# Designing a minibinder for bacterial S-adenosylmethionine decarboxylase

The target is S-adenosylmethionine decarboxylase: MPYKRIVIDGVRHYGKHVILTASGCNAALLEKVKIADFCRDMVKRIDMVAFGEPFVERFGDGDEVGISAVQLIQTSAITIHTNDEARDMYLDVFSCKDFEADAVVQAVKDWFAPAGIESQTLLRK

The starting binder is: HHHEDEELLERALRDFRRAMIRLHRRHAEVLRTGSANDPAAVEEIAEDHDDLFRAALRVQERQARAQ

A model of the two together, with the target as the first chain:
């Protein structure tokens, strides 16, 4: 199946998700412009091509106030969801083209300097 | 026509927020349980992500029409 381009231990996969949570992020997490620039930088770090501008919106009220963002990439996406009060970030980087989870983790560290970070890689069939 | 486009954009934004929150909650569950290698968890993430991807495309489409 040639369209399944991610090969791990001889097995072809449709796509790769790196899912990540970061806690105790710095104040850049609170700024829509910083989130948009992070999306643009992530696209470069994972060697992909953006499809349009980052979509970034504030939402919620009370203790749920935060930012939601999507950067579309050809056949891929970066999605972000945050909480202002906790300084929590939730990130999904999905692509049908392989990329390094370490690049994703390092970008989050560089931009948001989180106190804690967890990630896992999921491979779609 | 502008009023219809604005209503459709508002609906697309609500659907987008709902899909985002659903995906985020599923991420939290997968990370909490360490279930990234469970085929059922992967399928659920994939479904929620693809719903969000489609919702994001709809927002882009409705934004273009509402301008």
């Amino acid at each position: 199946m040639p369209y399944k381009r991610i090969v791990i231990d001889g097995v072809r996969h449709y796509g790769k998700h790196v899912i990540l949570t970061a806690s105790g992020c710095n104040a850049a997490l609170l700024e829509k412009v910083k989130i948009a620039d992070f999306c643009r930088d992530m696209v470069k770090r994972i060697d992909m091509v953006a499809f349009g501008e980052p979509f970034v919106e504030r939402f919620g009220d009370g203790d749920e106030v935060g930012i939601s963002a999507v950067q579309l990439i050809q056949t891929s996406a970066i999605t972000i969801h945050t909480n202002d009060e906790a300084r929590d970030m939730y990130l999904d980087v999905f692509s049908c083209k392989d990329f390094e989870a370490d690049a994703v983790v390092q970008a989050v560290k560089d931009w948001f300097a989180p106190a804690g970070i967890e990630s896992q890689t999921l491979l779609r069939k | 026509h502008h009023h219809e486009d604005e209503e459709l954009l508002e609906r697309a934004l609500r659907d987008f927020r709902r899909a985002m929150i659903r995906l985020h909650r599923r991420h939290a569950e997968v990370l909490r349980t360490g279930s990234a290698n469970d085929p059922a968890a992967v399928e659920e993430i994939a479904e929620d992500h693809d719903d969000l991807f489609r919702a994001a495309l709809r927002v882009q489409e409705r934004q273009a029409r509402a301008q």

No experiments underlie the structures or binding outcomes described here; all are computed predictions.

## The two helices and the target's strands

Problem: A variant combines F16->V, M20->Q and L31->V in binder helix 1 with V42->S in helix 2. Originally, F16 rests on target F55, S68 and V70; M20 on target S68 and T79 to H81; L31 on target I19, T21 and E118 to Q120; and V42 on target L122 and R124. Keep or toss, going by predicted binding?

Solution: Toss; predicted binding is far worse, and the binder cannot be placed reliably. Each mutation makes a hydrophobic side chain smaller or more polar, which probably erodes packing, but none can be blamed individually.

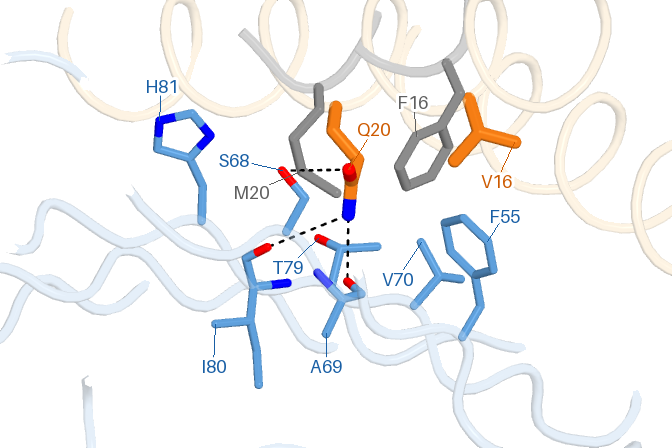
M20->Q and F16->V near target F55, S68, V70, T79 and H81, with old side chains gray, new ones orange and target residues blue. These views use one predicted model apiece and draw its polar contacts as dashes; the text goes by what most predictions agree on, which may be fewer bonds.

Problem: Binder R17, in helix 1, lies against target F59. Is predicted binding lower or higher after R17->D?

Solution: Higher, and this variant becomes the best design so far. D17 still lies against target F59, so the contacts do not explain why a shorter, negative side chain helps.

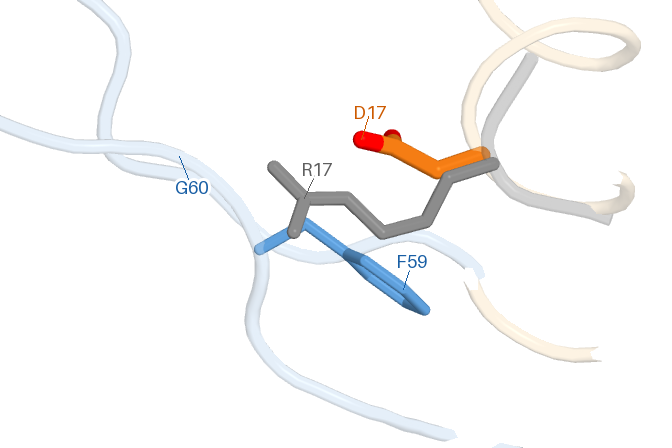
R17->D beside target F59 and G60.

Problem: Binder V42, in helix 2, now touches target L122. Is it true, as my colleague thinks, that V42->R is predicted to bind more poorly than the best design so far?

Solution: Yes, the prediction is far poorer. R42 only grazes target L122 and L123, and binder H49 loses its hydrogen bond to target R124. A long, positive side chain probably fits badly on this hydrophobic spot, especially near the target's own arginine. V42 stays.

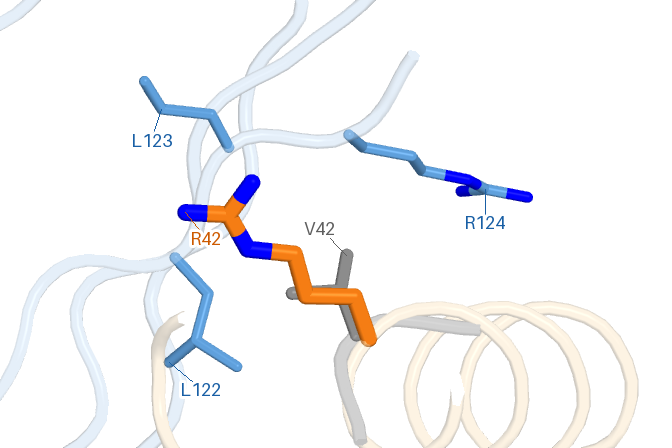
V42->R beside target L122, L123 and R124.

Problem: Binder A46, a turn further along helix 2, sits against target R124. Would you kindly tell me whether A46->G is a predicted gain or loss for binding?

Solution: Seemingly neither, so A46 stays. Target R124 gains a hydrogen bond with the G46 backbone and contact with binder V42, but loses its hydrogen bond with binder H49. These changes may offset one another.

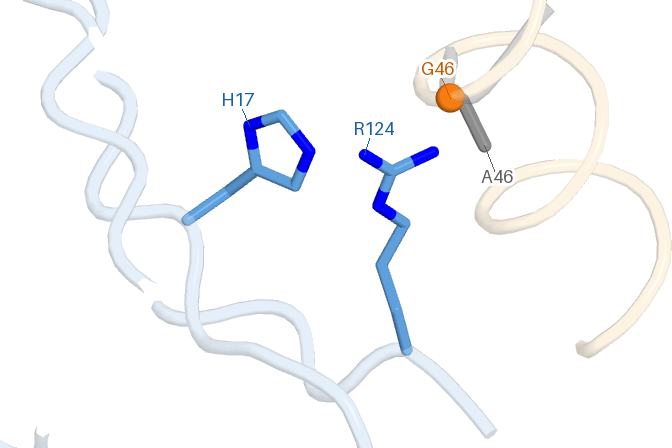
A46->G near target H17 and R124.

## Helix 1 and its neighbours

Problem: Binder I21, in helix 1, only brushes target H81. I21->K: keep or toss, as far as modelled binding goes?

Solution: Either. Modelled binding is about the same, and I21 remains. K21 forms a salt bridge with target E64, but the cost of taking both charges partly out of water may cancel their attraction.

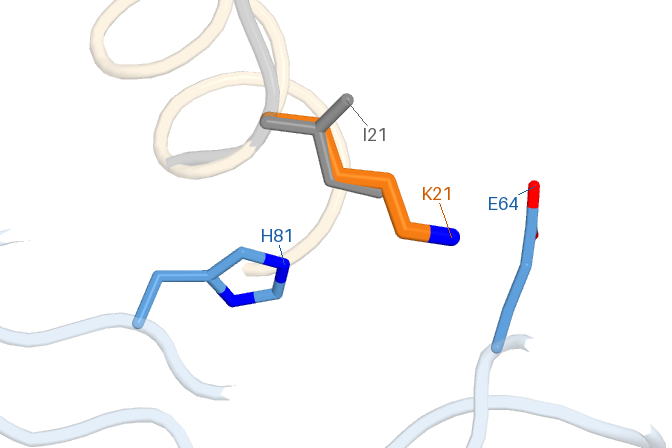
I21->K with target E64 and H81.

Problem: Binder L31, late in helix 1, nestles among target I19 to T21 and E118 to Q120, with a backbone hydrogen bond to Q120. Is expected binding lower or higher after L31->Q?

Solution: Much lower, so L31 stays. Q31 touches target I19 and hydrogen-bonds to target T21 and the E118 backbone, while binder A36 loses its backbone hydrogen bond to target Q120. The new polar bonds apparently cannot replace leucine's broad packing and that loop attachment.

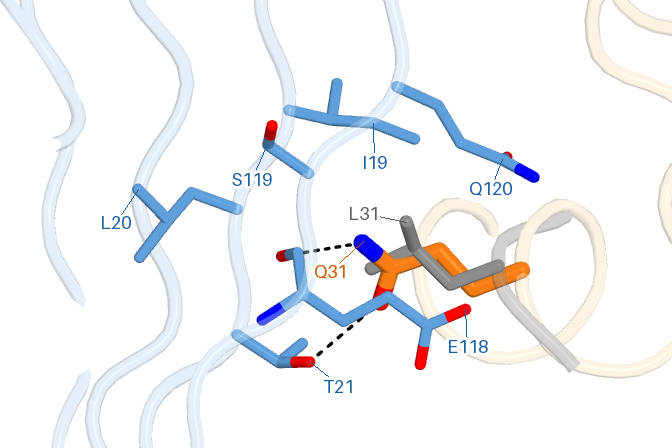
L31->Q among target I19, L20, T21, E118, S119 and Q120.

Problem: A variant joins L23->Y in helix 1 to I45->V, D50->T and L57->F in helix 2. Binder L23 skims target T79 and D92, I45 meets target L122, D50 forms a salt bridge with target R124, and L57 meets target L72. My colleague expects poorer binding than for the best design so far; does the prediction agree?

Solution: Yes, by a wide margin, and the variant is dropped. No dependable bound arrangement emerges. Removing the salt bridge's negative charge or crowding the interface with rings could be responsible, but the effects cannot be separated.

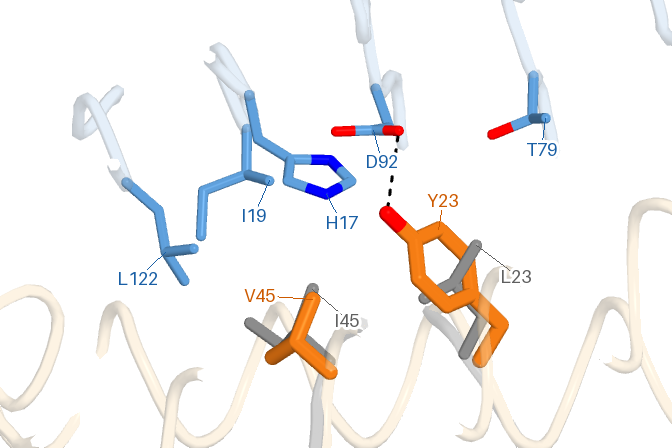
L23->Y and I45->V near target H17, I19, T79, D92 and L122.

Problem: Consider F16->Y, M20->R and L31->P in helix 1, with S35->L in the loop. Binder F16 contacts target F55, F59, S68 and V70; M20 contacts target S68 and T79 to H81; L31 spans the target strands around I19 and Q120; and S35 grazes target Q120. In your view, is this a predicted gain or loss?

Solution: Seemingly a loss, so none is retained. The binder shifts: Y16 keeps target F55 and V70, R20 meets target F59, S68 and H81, and P31 has no lasting contact. L35 instead reaches target I19 and E118. Proline may distort the helix and arginine may be costly to bury, though neither is tested alone.

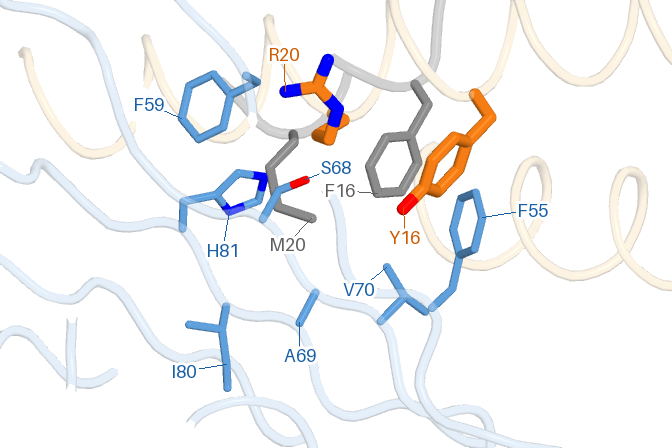
M20->R and F16->Y near target F55, F59, S68, V70 and H81.

## The middle of helix 2

Problem: Binder L52 leans on target T79. L52->T: keep or toss, by predicted binding?

Solution: Toss; predicted binding falls sharply. T52 hardly reaches target T79, although binder L23 and H24 now pack there, and binder M20 loses target I80. Threonine is probably too short to fill the space, and its branching near the backbone suits helices less well.

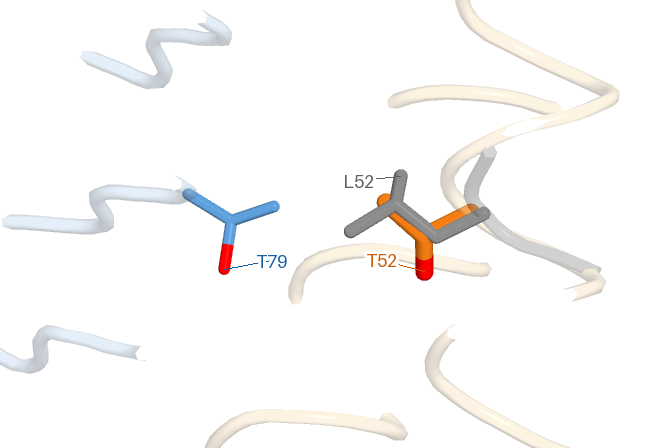
L52->T beside target T79.

Problem: Neighbouring binder F53 covers target L72 and A77. Is computed binding lower or higher after F53->S?

Solution: Far lower, so F53 stays. S53 retains only a faint contact with target A77. The small, polar serine likely leaves bare a hydrophobic patch that the ring shields from water.

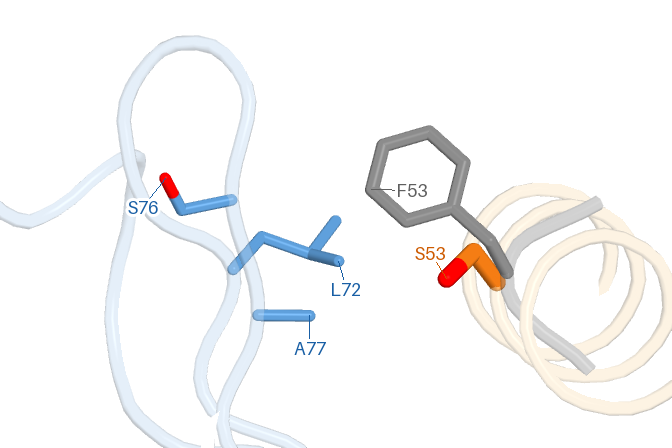
F53->S near target L72, S76 and A77.

## The strands around target T79 and D92

Problem: Binder H24, in helix 1, hydrogen-bonds to target T79 and touches target H81, Y90 and L91. Is it true, as my colleague suspects, that H24->F weakens predicted binding?

Solution: No, it is predicted to bind more strongly and becomes the best design so far. F24 spreads over target T79 to H81 and Y90 to D92, while binder M20 gives up target I80. Wider packing by a nonpolar ring seems to outweigh the lost hydrogen bond.

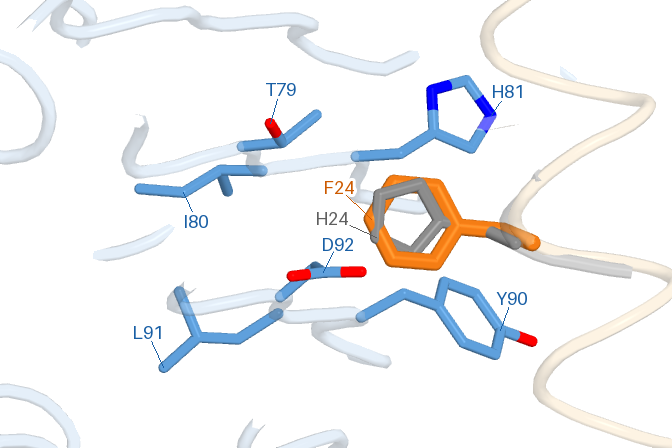
H24->F against target T79, I80, H81, Y90, L91 and D92.

Problem: A variant carries H27->D and L31->I in helix 1, with H49->W and A56->F in helix 2. Binder H27 touches target I19 and hydrogen-bonds to target D92, while L31 meets target I19 and E118 to Q120. Binder H49 touches target H17 and F94 and hydrogen-bonds to target R124, and A56 meets target V70. Would you kindly judge this a predicted gain or loss?

Solution: Seemingly a gain, and all four enter the best design so far. W49 trades the hydrogen bond for contact with target A77, F56 adds target F55 and L72, and I31 lies on target I19 to T21, E118 and Q120. D27 keeps target I19 but sits near the like charge of target D92. Fuller hydrophobic packing may outweigh that repulsion, though no single mutation can take the credit.

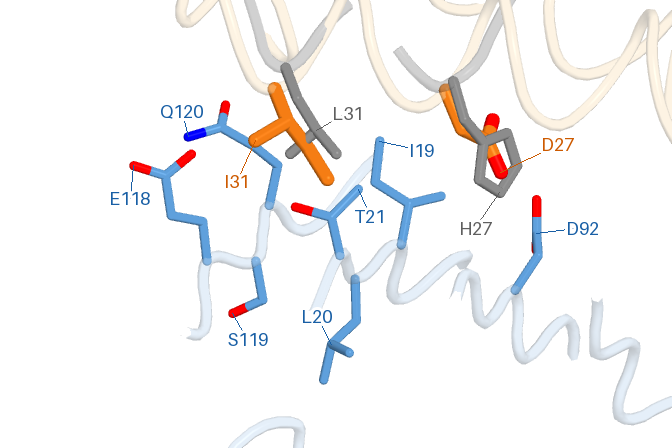
L31->I and H27->D near target I19, T21, D92, E118 and Q120.

## The loop and its flanking helices

Problem: Binder G34, in the loop, makes glancing contact with target Q120. G34->S: keep or toss, for computed binding?

Solution: Either. Computed binding is essentially unaffected, and G34 remains. S34 also scarcely reaches target Q120. Elsewhere, binder F16, M20 and I45 gain contacts while F24 loses some, perhaps an even trade.

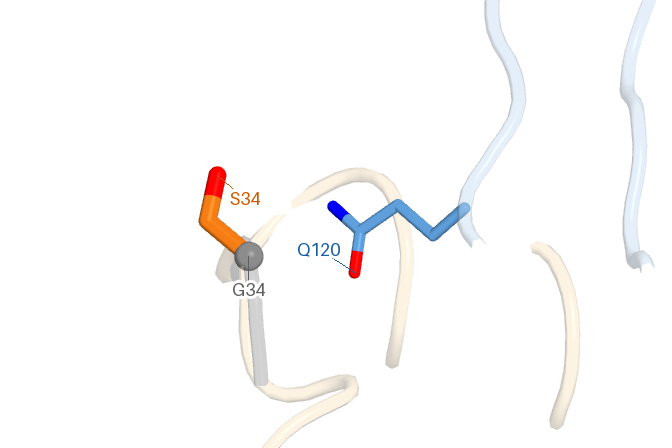
G34->S beside target Q120.

Problem: Helix 2 receives V42->Q, I45->F, L52->P and Q63->I. Binder V42 and I45 rest on target L122, L52 rests on target T79, and Q63 brushes target F55. Is predicted binding lower or higher?

Solution: Far lower, and the variant is discarded. The binder has no trustworthy placement on the target. Proline in mid-helix is a plausible cause, since it cannot donate a backbone hydrogen bond, but the other mutations may contribute.

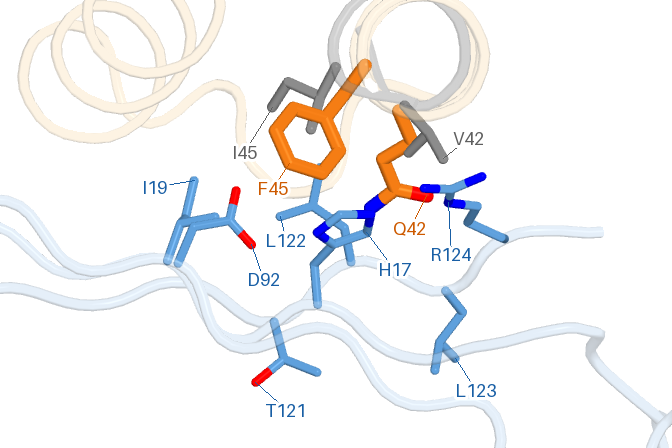
I45->F and V42->Q, with the variant laid onto the earlier design's pose, near target H17, I19, L122 and R124.

Problem: Binder I21, in helix 1, still only skims target H81. My colleague expects I21->L to bind more poorly than the best design so far. What is your opinion?

Solution: Predicted binding is comparable, and I21 stays. L21 settles more fully against target H81, but since lysine here also makes little difference, the position seems to contribute little.

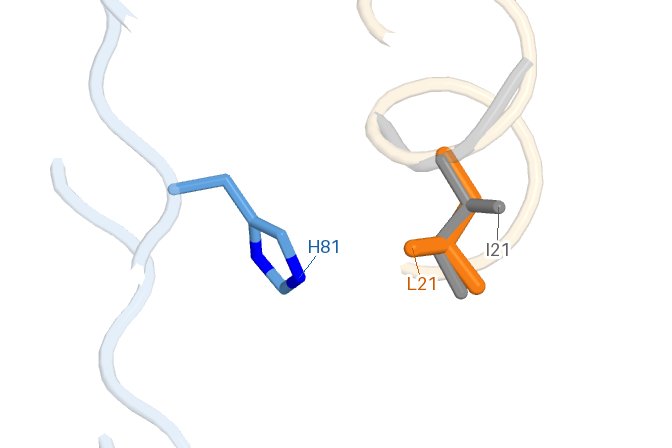
I21->L beside target H81.

Problem: Binder L23, in helix 1, now lies against target D92. Would you kindly tell me whether L23->M is a gain or a loss for modelled binding?

Solution: Seemingly a wash, so L23 stays. M23 keeps the contact with target D92, while binder M20 loses target S68. Methionine, similar in size and also nonpolar, probably does much the same job.

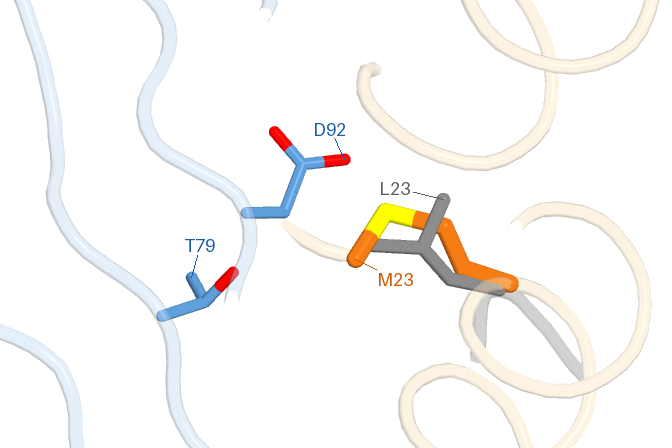
L23->M near target T79 and D92.

## The whole interface

The best design overall carries R17->D, H24->F, H27->D, L31->I, H49->W and A56->F, and is predicted to bind far better than the starting binder.

Its sequence is: HHHEDEELLERALRDFDRAMIRLFRRDAEVIRTGSANDPAAVEEIAEDWDDLFRAFLRVQERQARAQ

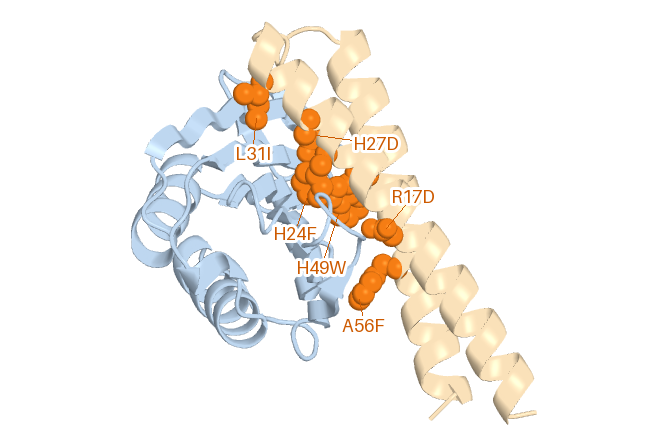
The final complex, with the target pale blue, the binder pale orange and side chains that differ from the start as orange spheres.

The predictions favor hydrophobic side chains that cover the target's strands from two intact helices. Single mutations make the clearest case for phenylalanine at binder position 24, over target H81 and Y90; an aliphatic residue at 31, between target I19 and Q120; valine at 42, on target L122; leucine at 52, on target T79; and phenylalanine at 53, on target L72. They also favor aspartate over arginine at 17, for unclear reasons.

Binder W49 and F56 have support only as part of a group, as does retaining F16, M20 and the D50 salt bridge to target R124. Binder positions 21, 23, 34 and 46 tolerate the single mutations tried.

The predictions argue against polar or charged replacements at the main hydrophobic positions and, less directly, against proline in the helices. A new hydrogen bond or salt bridge need not improve predicted binding, particularly when it costs packing.